The starting design was an antibody Fv set against a response regulator transcription factor from Alphaproteobacteria.

Target: MKQTATRNGNRILIVDDDDDFRQILSQQMQLHEGFVATQVATAADALRESRNNSYDFIILDVGLPDMDGREACRVMRRNGVTTPIIMLTGADTEVDTILGLDSGANDYVTKPFRIEVLLARIRALDH

Starting design: VH: QVQLQQSAAELARPGASVKMSCKASGYTFTDHRMHWVKQRPGQGLEWIGYIRPGNGFTEYNQNFKDKTTLTADKSSSTAYMQLNSLTSEDSAVYYCARIEGNSALVYWGQGTLVTVSA VL: DIVLTQSPASLAVSLGQRATISCRASESLDQYLYITLNWFQQTPGQPPKLLIYGTSNLASGVPARFSGSGSGTDFSLNIHPMEEDDTAMYFCQQYWNRLATFGGGTKLEIK

Predicted starting complex, target first:
Amino acid sequence: MKQTATRNGNRILIVDDDDDFRQILSQQMQLHEGFVATQVATAADALRESRNNSYDFIILDVGLPDMDGREACRVMRRNGVTTPIIMLTGADTEVDTILGLDSGANDYVTKPFRIEVLLARIRALDH
Amino acid sequence: QVQLQQSAAELARPGASVKMSCKASGYTFTDHRMHWVKQRPGQGLEWIGYIRPGNGFTEYNQNFKDKTTLTADKSSSTAYMQLNSLTSEDSAVYYCARIEGNSALVYWGQGTLVTVSA
Amino acid sequence: DIVLTQSPASLAVSLGQRATISCRASESLDQYLYITLNWFQQTPGQPPKLLIYGTSNLASGVPARFSGSGSGTDFSLNIHPMEEDDTAMYFCQQYWNRLATFGGGTKLEIK
Repeated sequence: MKQTATRNGNRILIVDDDDDFRQILSQQMQLHEGFVATQVATAADALRESRNNSYDFIILDVGLPDMDGREACRVMRRNGVTTPIIMLTGADTEVDTILGLDSGANDYVTKPFRIEVLLARIRALDH
Repeated sequence: QVQLQQSAAELARPGASVKMSCKASGYTFTDHRMHWVKQRPGQGLEWIGYIRPGNGFTEYNQNFKDKTTLTADKSSSTAYMQLNSLTSEDSAVYYCARIEGNSALVYWGQGTLVTVSA
Repeated sequence: DIVLTQSPASLAVSLGQRATISCRASESLDQYLYITLNWFQQTPGQPPKLLIYGTSNLASGVPARFSGSGSGTDFSLNIHPMEEDDTAMYFCQQYWNRLATFGGGTKLEIK
């Protein structure tokens, strides 16, 4: 059963409907962490990707066009996805953070954020 | 062409609530966020927040989270902002605005003046 | 929270001369992943009008006498030559992934 061990463990799913932000974030993940990024703009596509492919990390925006990203996270967890998930939000209230963590996410980052903050959180979960 | 038509000026007493509207035309209402901005007389602009009309999702500037409620009606292509517990600090012009492309609030409504007086 | 501080609060410039308006961010914008700095013009009784997006790009229909520059914490809007129609309020704005903050504004008028 060695075949599953041949992956690099560097696949990241980036879910955000802002095309420019998403492309720049993908470039930074490649540059700083060597990730290979799959980019999607909607919760529906994120759910499909998480069912059909294995990912080592997921970055998931709360403010998606078709579904609250926290709800998408709950659906992923109910479907058996165990991948580390970091939520991105534009709101920084304790209530919104608690609701994000109650969704099954591993961490929560408020926007705007510095890239080194996100990288530190990824590294903390990468074990 | 994109047009944002806002409701008429409001006069209100302290402690009351007002609800204003922003009717969109010239584009698919549910495809774009609607932003709201406050401007007190002779002062700068304050970003309030936005709504995604397609699903009702909102994000707020922290300073406005307890003051404002953003809603939208897809069937009438109309966004709404409600201001609660009015004080004189709420007297301002309120704009709705939409982003063009990737970076800037390009389309603005004409503004709704709210005056709070005893 | 990023705070934008504009200076001066008020500026009077002779026709044909250069007007320079500054916007200082409370922290370097270069540290953030894809943040934009925009400039708006507002004449009395009108909504704001976009002049400059992404620090230095002219919006559609904006005359070339407007220009923007800057990086890090320091950004500027330049108007040269100054014309009568340029009497207005000017605002800088940072915009990052759907979130926005405005500067306090600068009143520009003819000397």

Its heavy chain met the target's acidic D17 and the loop from V62 to D68. Its light chain covered a hydrophobic helical patch around target F21 and I24 and the loop from K111 to R114. Residues are numbered sequentially along each chain. All structures and binding effects described here were computed, not measured.

The first round combined heavy-chain F57K with light-chain L99I. F57 had rested against target V62, G63 and D68, and L99 against target K111. The pair was predicted to be deleterious. No reliable pose emerged, so any cost of losing the aromatic ring remained conjecture.

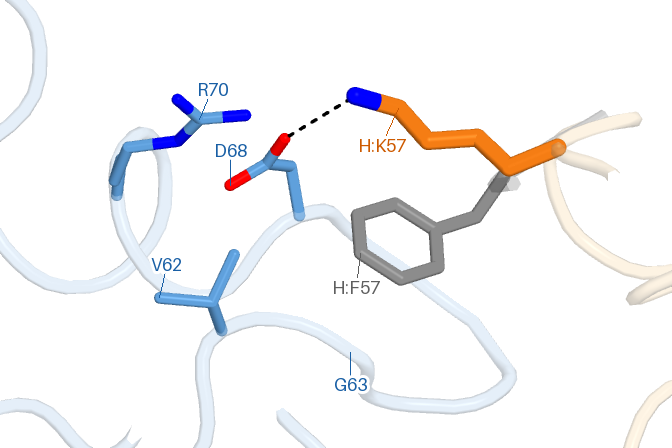
Heavy-chain F57K near target V62, G63 and D68, with the old side chain gray, the new one orange and target residues blue. Each close-up shows one of several predicted models, with close polar atoms joined by dashes; the text goes by what most predictions agree on, which may be fewer bonds.

Round two tried heavy-chain N55S and light-chain Y34F. N55 had hydrogen-bonded to the target backbone at L64 and P65, while Y34 had hydrogen-bonded to target D20 and touched I24. Predicted affinity was higher, and this became the parent sequence. S55 lay against target D66, and F34 added F21 to its neighbors. Either a smaller residue beside the loop or better hydrophobic contact could have been responsible.

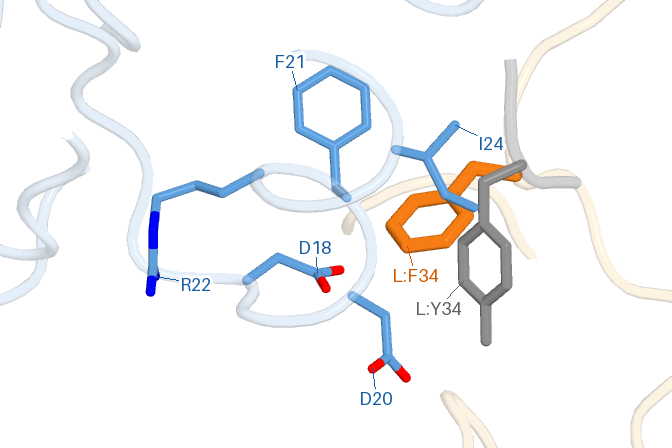
Light-chain Y34F beside target D20, F21 and I24.

Next came light-chain L33F and L99M, at positions touching target I24, Q28 and I115, and target K111, respectively. The result was predicted to be neutral, and the parent sequence stayed. F33 reached target F21, L25 and F113, but M99 only grazed A91 and light-chain N97 lost its hydrogen bond to target D16. Gains and losses may have cancelled.

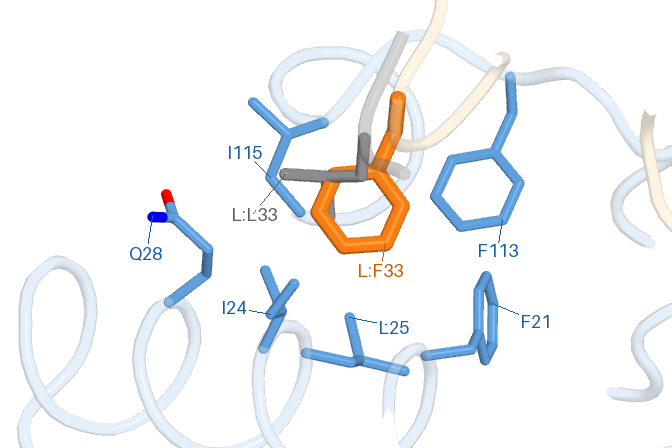
Light-chain L33F among target F21, I24, L25 and F113.

Round four made heavy-chain R52P and S55N. R52 had formed a salt bridge with target D17 and lined G63 through P65; S55 had touched D66. The changes were computed to be unfavorable and were dropped. The complex could not be placed with confidence. Proline cannot supply arginine's polar contacts and may have distorted CDR-H2.

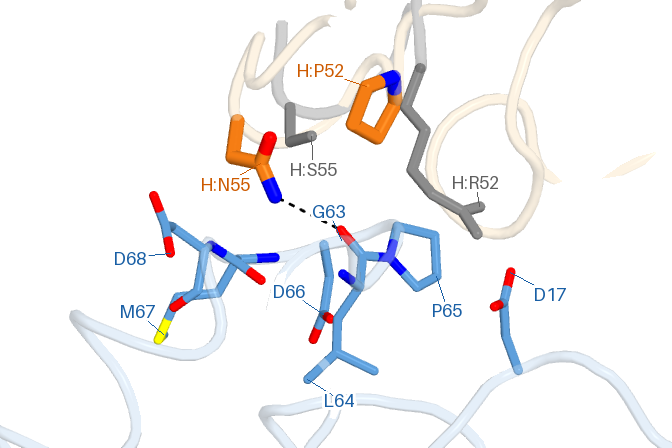
Heavy-chain R52P and S55N near target D17 and G63 through D66.

In round five, heavy-chain R52Y replaced that same salt-bridging arginine, alongside light-chain I35V, which had no persistent target contact. This pair was expected to help and was carried forward. Y52 hydrogen-bonded to target D17 and laid its ring against D17 and G63 through P65, while V35 stayed off the interface. Tyrosine plausibly suited a site offering both a carboxylate and a loop surface to cover.

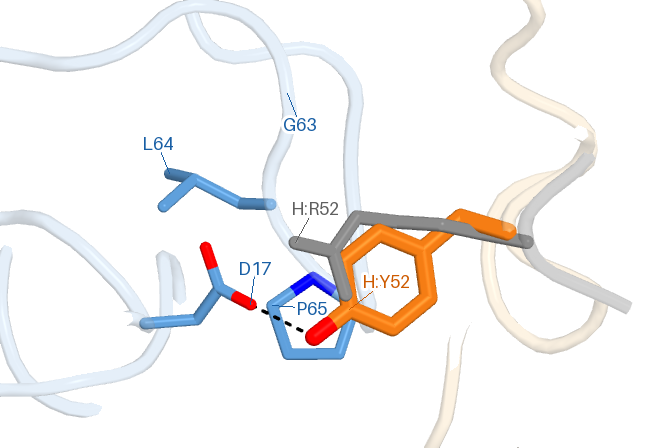
Heavy-chain R52Y beside target D17, G63, L64 and P65.

Round six introduced heavy-chain Y52R and S55N with light-chain F34Y. Besides Y52's contacts, the parent sequence had S55 hydrogen-bonded at target L64 and P65, and F34 against target F21, I24, L25 and F113. Predicted affinity was much lower. R52 regained its salt bridge, but N55 held only L64, and Y34 only D20 and I24. Reduced coverage of both surfaces probably outweighed the restored charge pair.

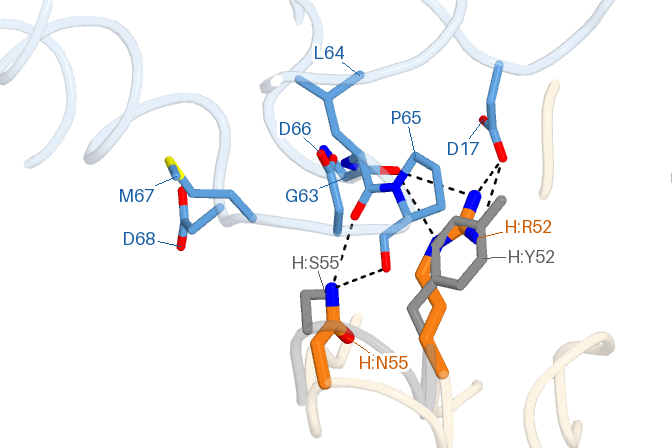
Heavy-chain Y52R and S55N along target D17 and G63 through M67.

Heavy-chain Y50W and N102A were then tested with light-chain Y32D. Y50 had skimmed target G63, N102 had hydrogen-bonded to D18, and Y32 had covered P112 through R114. The combination was predicted to be strongly deleterious. Without a dependable pose, the cause stayed open, though the change removed both a ring and a hydrogen bond from the interface.

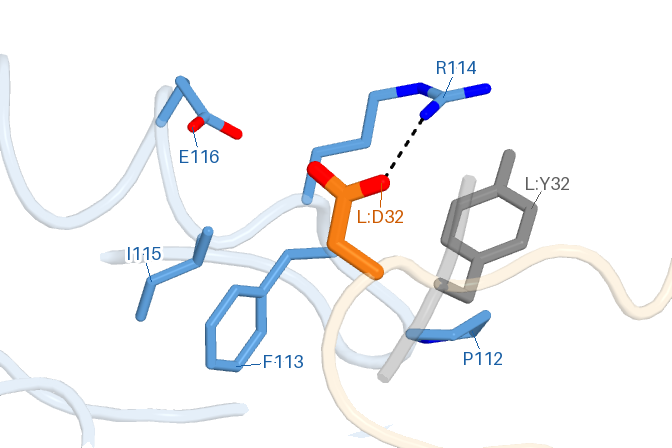
Light-chain Y32D near target P112, F113 and R114.

Round eight combined heavy-chain Y52F with light-chain F34V and V35E. Y52 had bonded to target D17, F34 had occupied the hydrophobic patch, and V35 had made no lasting contact. These changes were expected to hurt badly. F52 lacked the hydroxyl needed for the D17 bond, V34 reached only target I24, and E35 found no partner. Both lost interactions likely mattered, although neither was tested alone.

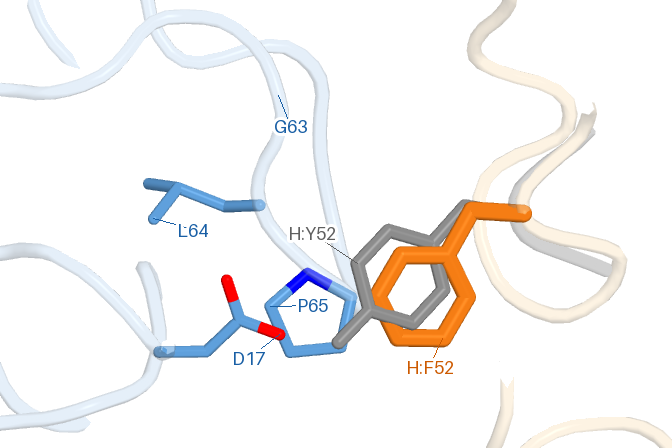
Heavy-chain Y52F beside target D17, L64 and P65.

The ninth round paired heavy-chain F57I, at the ring touching target V62, G63 and D68, with light-chain L33P, at the leucine touching target I24, Q28 and I115. Predicted affinity was lower, leaving the parent sequence unchanged. I57 retained only D68, and P33 merely brushed I24 and F113. Both replacements seemed too short to fill their sites.

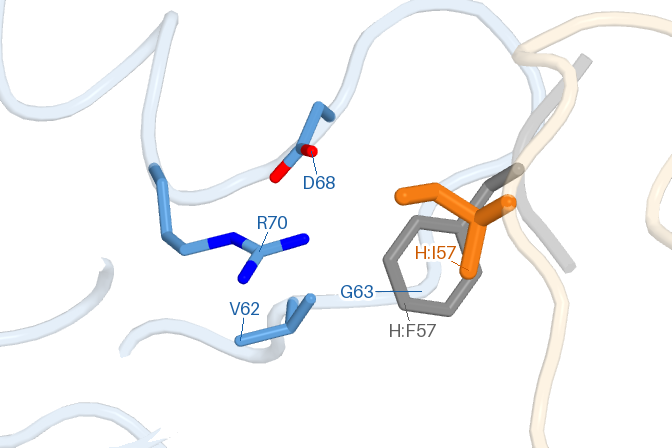
Heavy-chain F57I near target V62, G63 and D68.

Round ten made heavy-chain I99L, which had no stable target contact, and light-chain F34K, at the ring lying against target F21, I24, L25 and F113. The pair was computed to be favorable and was kept. K34 formed a salt bridge with target D18 and ran alongside D20 and I24; L99 remained out of contact. Lysine probably suited this border, where acidic residues adjoin hydrophobic ones.

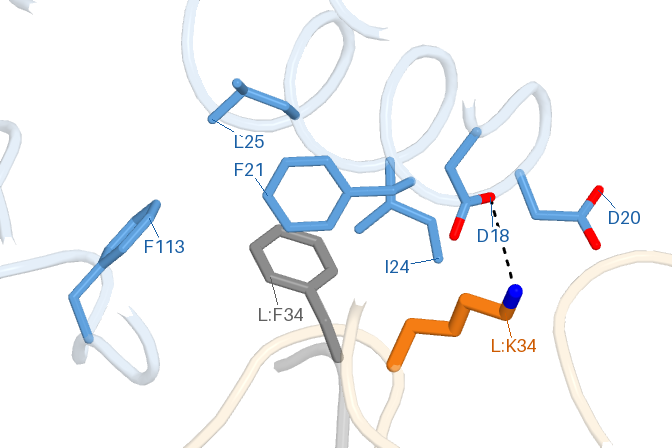
Light-chain F34K near target D18, D20 and I24.

Heavy-chain F57Y and light-chain R98T followed. F57 still touched target V62, G63 and D68. R98 had a salt bridge with target D61 but sat close to the positive K111. Together the changes were predicted to be beneficial, giving a new parent sequence. Y57 preserved contact with V62 and G63, while T98 scarcely met K111. Relief of charge repulsion may have outweighed the lost salt bridge.

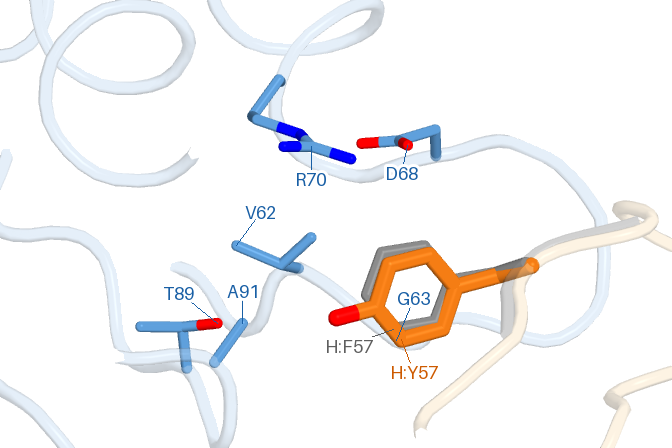
Heavy-chain F57Y beside target V62, G63 and D68.

Round twelve brought heavy-chain R33K with light-chain L33I and W96P. R33 had bonded to target D17 and G63, L33 had spanned the hydrophobic patch, and W96 had covered target F21 and K111 through F113. Predicted affinity was higher, and all three were retained. I33 touched target F21, I24, F113 and I115, but K33 and P96 only grazed D17 and P112, respectively. The contacts did not explain the gain.

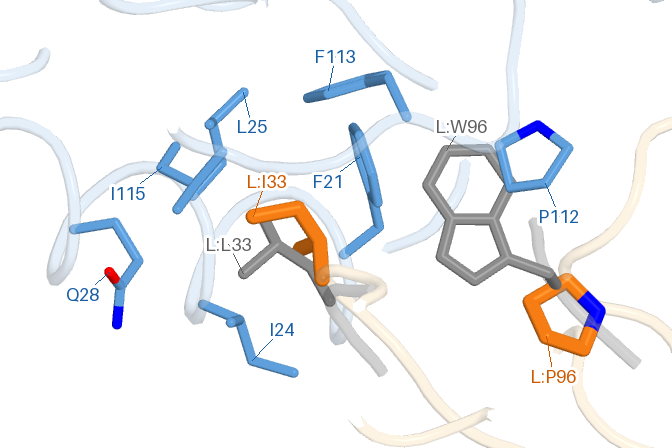
Light-chain L33I and W96P near target F21, I24, P112 and F113.

In round thirteen, heavy-chain G54S and S55D altered a glycine lightly touching target P65 and D66 and the serine bonded at L64 and P65. The pair was computed to be highly unfavorable. S54 hydrogen-bonded to the P65 backbone and D55 to that of M67, but the earlier bonds at position 55 vanished. Aspartate near target D66 and D68 may have been repelled, or the turn may have needed glycine.

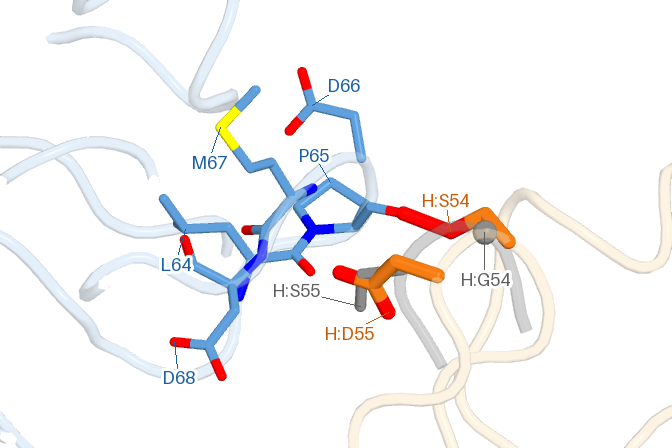
Heavy-chain G54S and S55D along target L64 through D68.

Round fourteen tested heavy-chain G54N, at the same glycine, and light-chain Y32R, at the tyrosine resting on target P112 and F113. Predicted affinity was far lower. N54 added no contact, and R32 traded ring packing for a hydrogen bond to the P112 backbone. Losing that packing or straining the heavy-chain turn could each account for the drop.

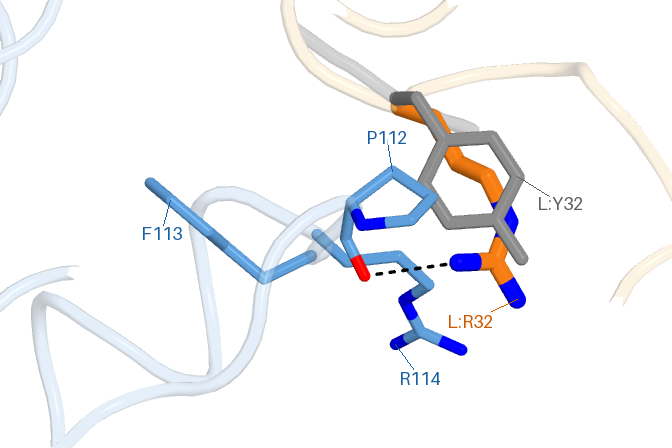
Light-chain Y32R near target P112, F113 and R114.

The best design was the parent sequence from round twelve, with a confidently modelled interface and much higher predicted affinity than the start.

Final design: VH: QVQLQQSAAELARPGASVKMSCKASGYTFTDHKMHWVKQRPGQGLEWIGYIYPGSGYTEYNQNFKDKTTLTADKSSSTAYMQLNSLTSEDSAVYYCARLEGNSALVYWGQGTLVTVSA VL: DIVLTQSPASLAVSLGQRATISCRASESLDQYIKVTLNWFQQTPGQPPKLLIYGTSNLASGVPARFSGSGSGTDFSLNIHPMEEDDTAMYFCQQYPNTLATFGGGTKLEIK

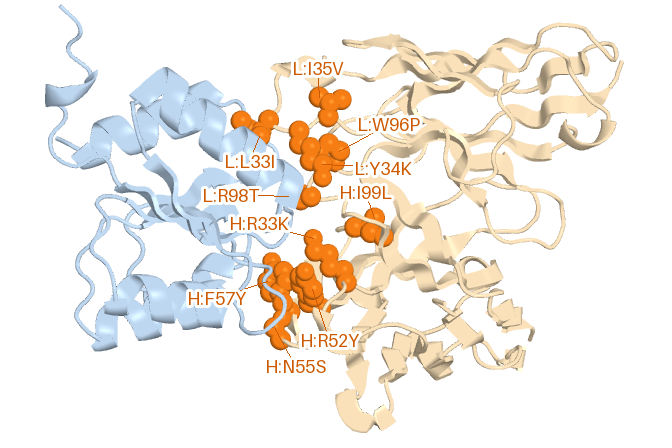
The final complex, with the target pale blue, the binder pale orange and side chains differing from the start as orange spheres.

Against this target, the predictions favored close coverage of two surfaces. Along target D17 and V62 through D68, they favored heavy-chain Y52 with its hydrogen-bonding hydroxyl, small uncharged residues at G54 and S55, and an aromatic ring at 57. Around target F21, I24 and P112 through I115, they favored aromatic light-chain Y32, a sizeable hydrophobic residue at 33, and K34 reaching the neighboring target D18. Heavy-chain E59 and light-chain Q31 kept hydrogen bonds to target G90 and R114, respectively, but were never varied.

The predictions argued against charge at light-chain 32, aspartate at heavy-chain 55, short side chains at light-chain 33 and 34, and possibly positive charge beside target K111. Since changes always came in groups, these preferences remained inferences about individual positions.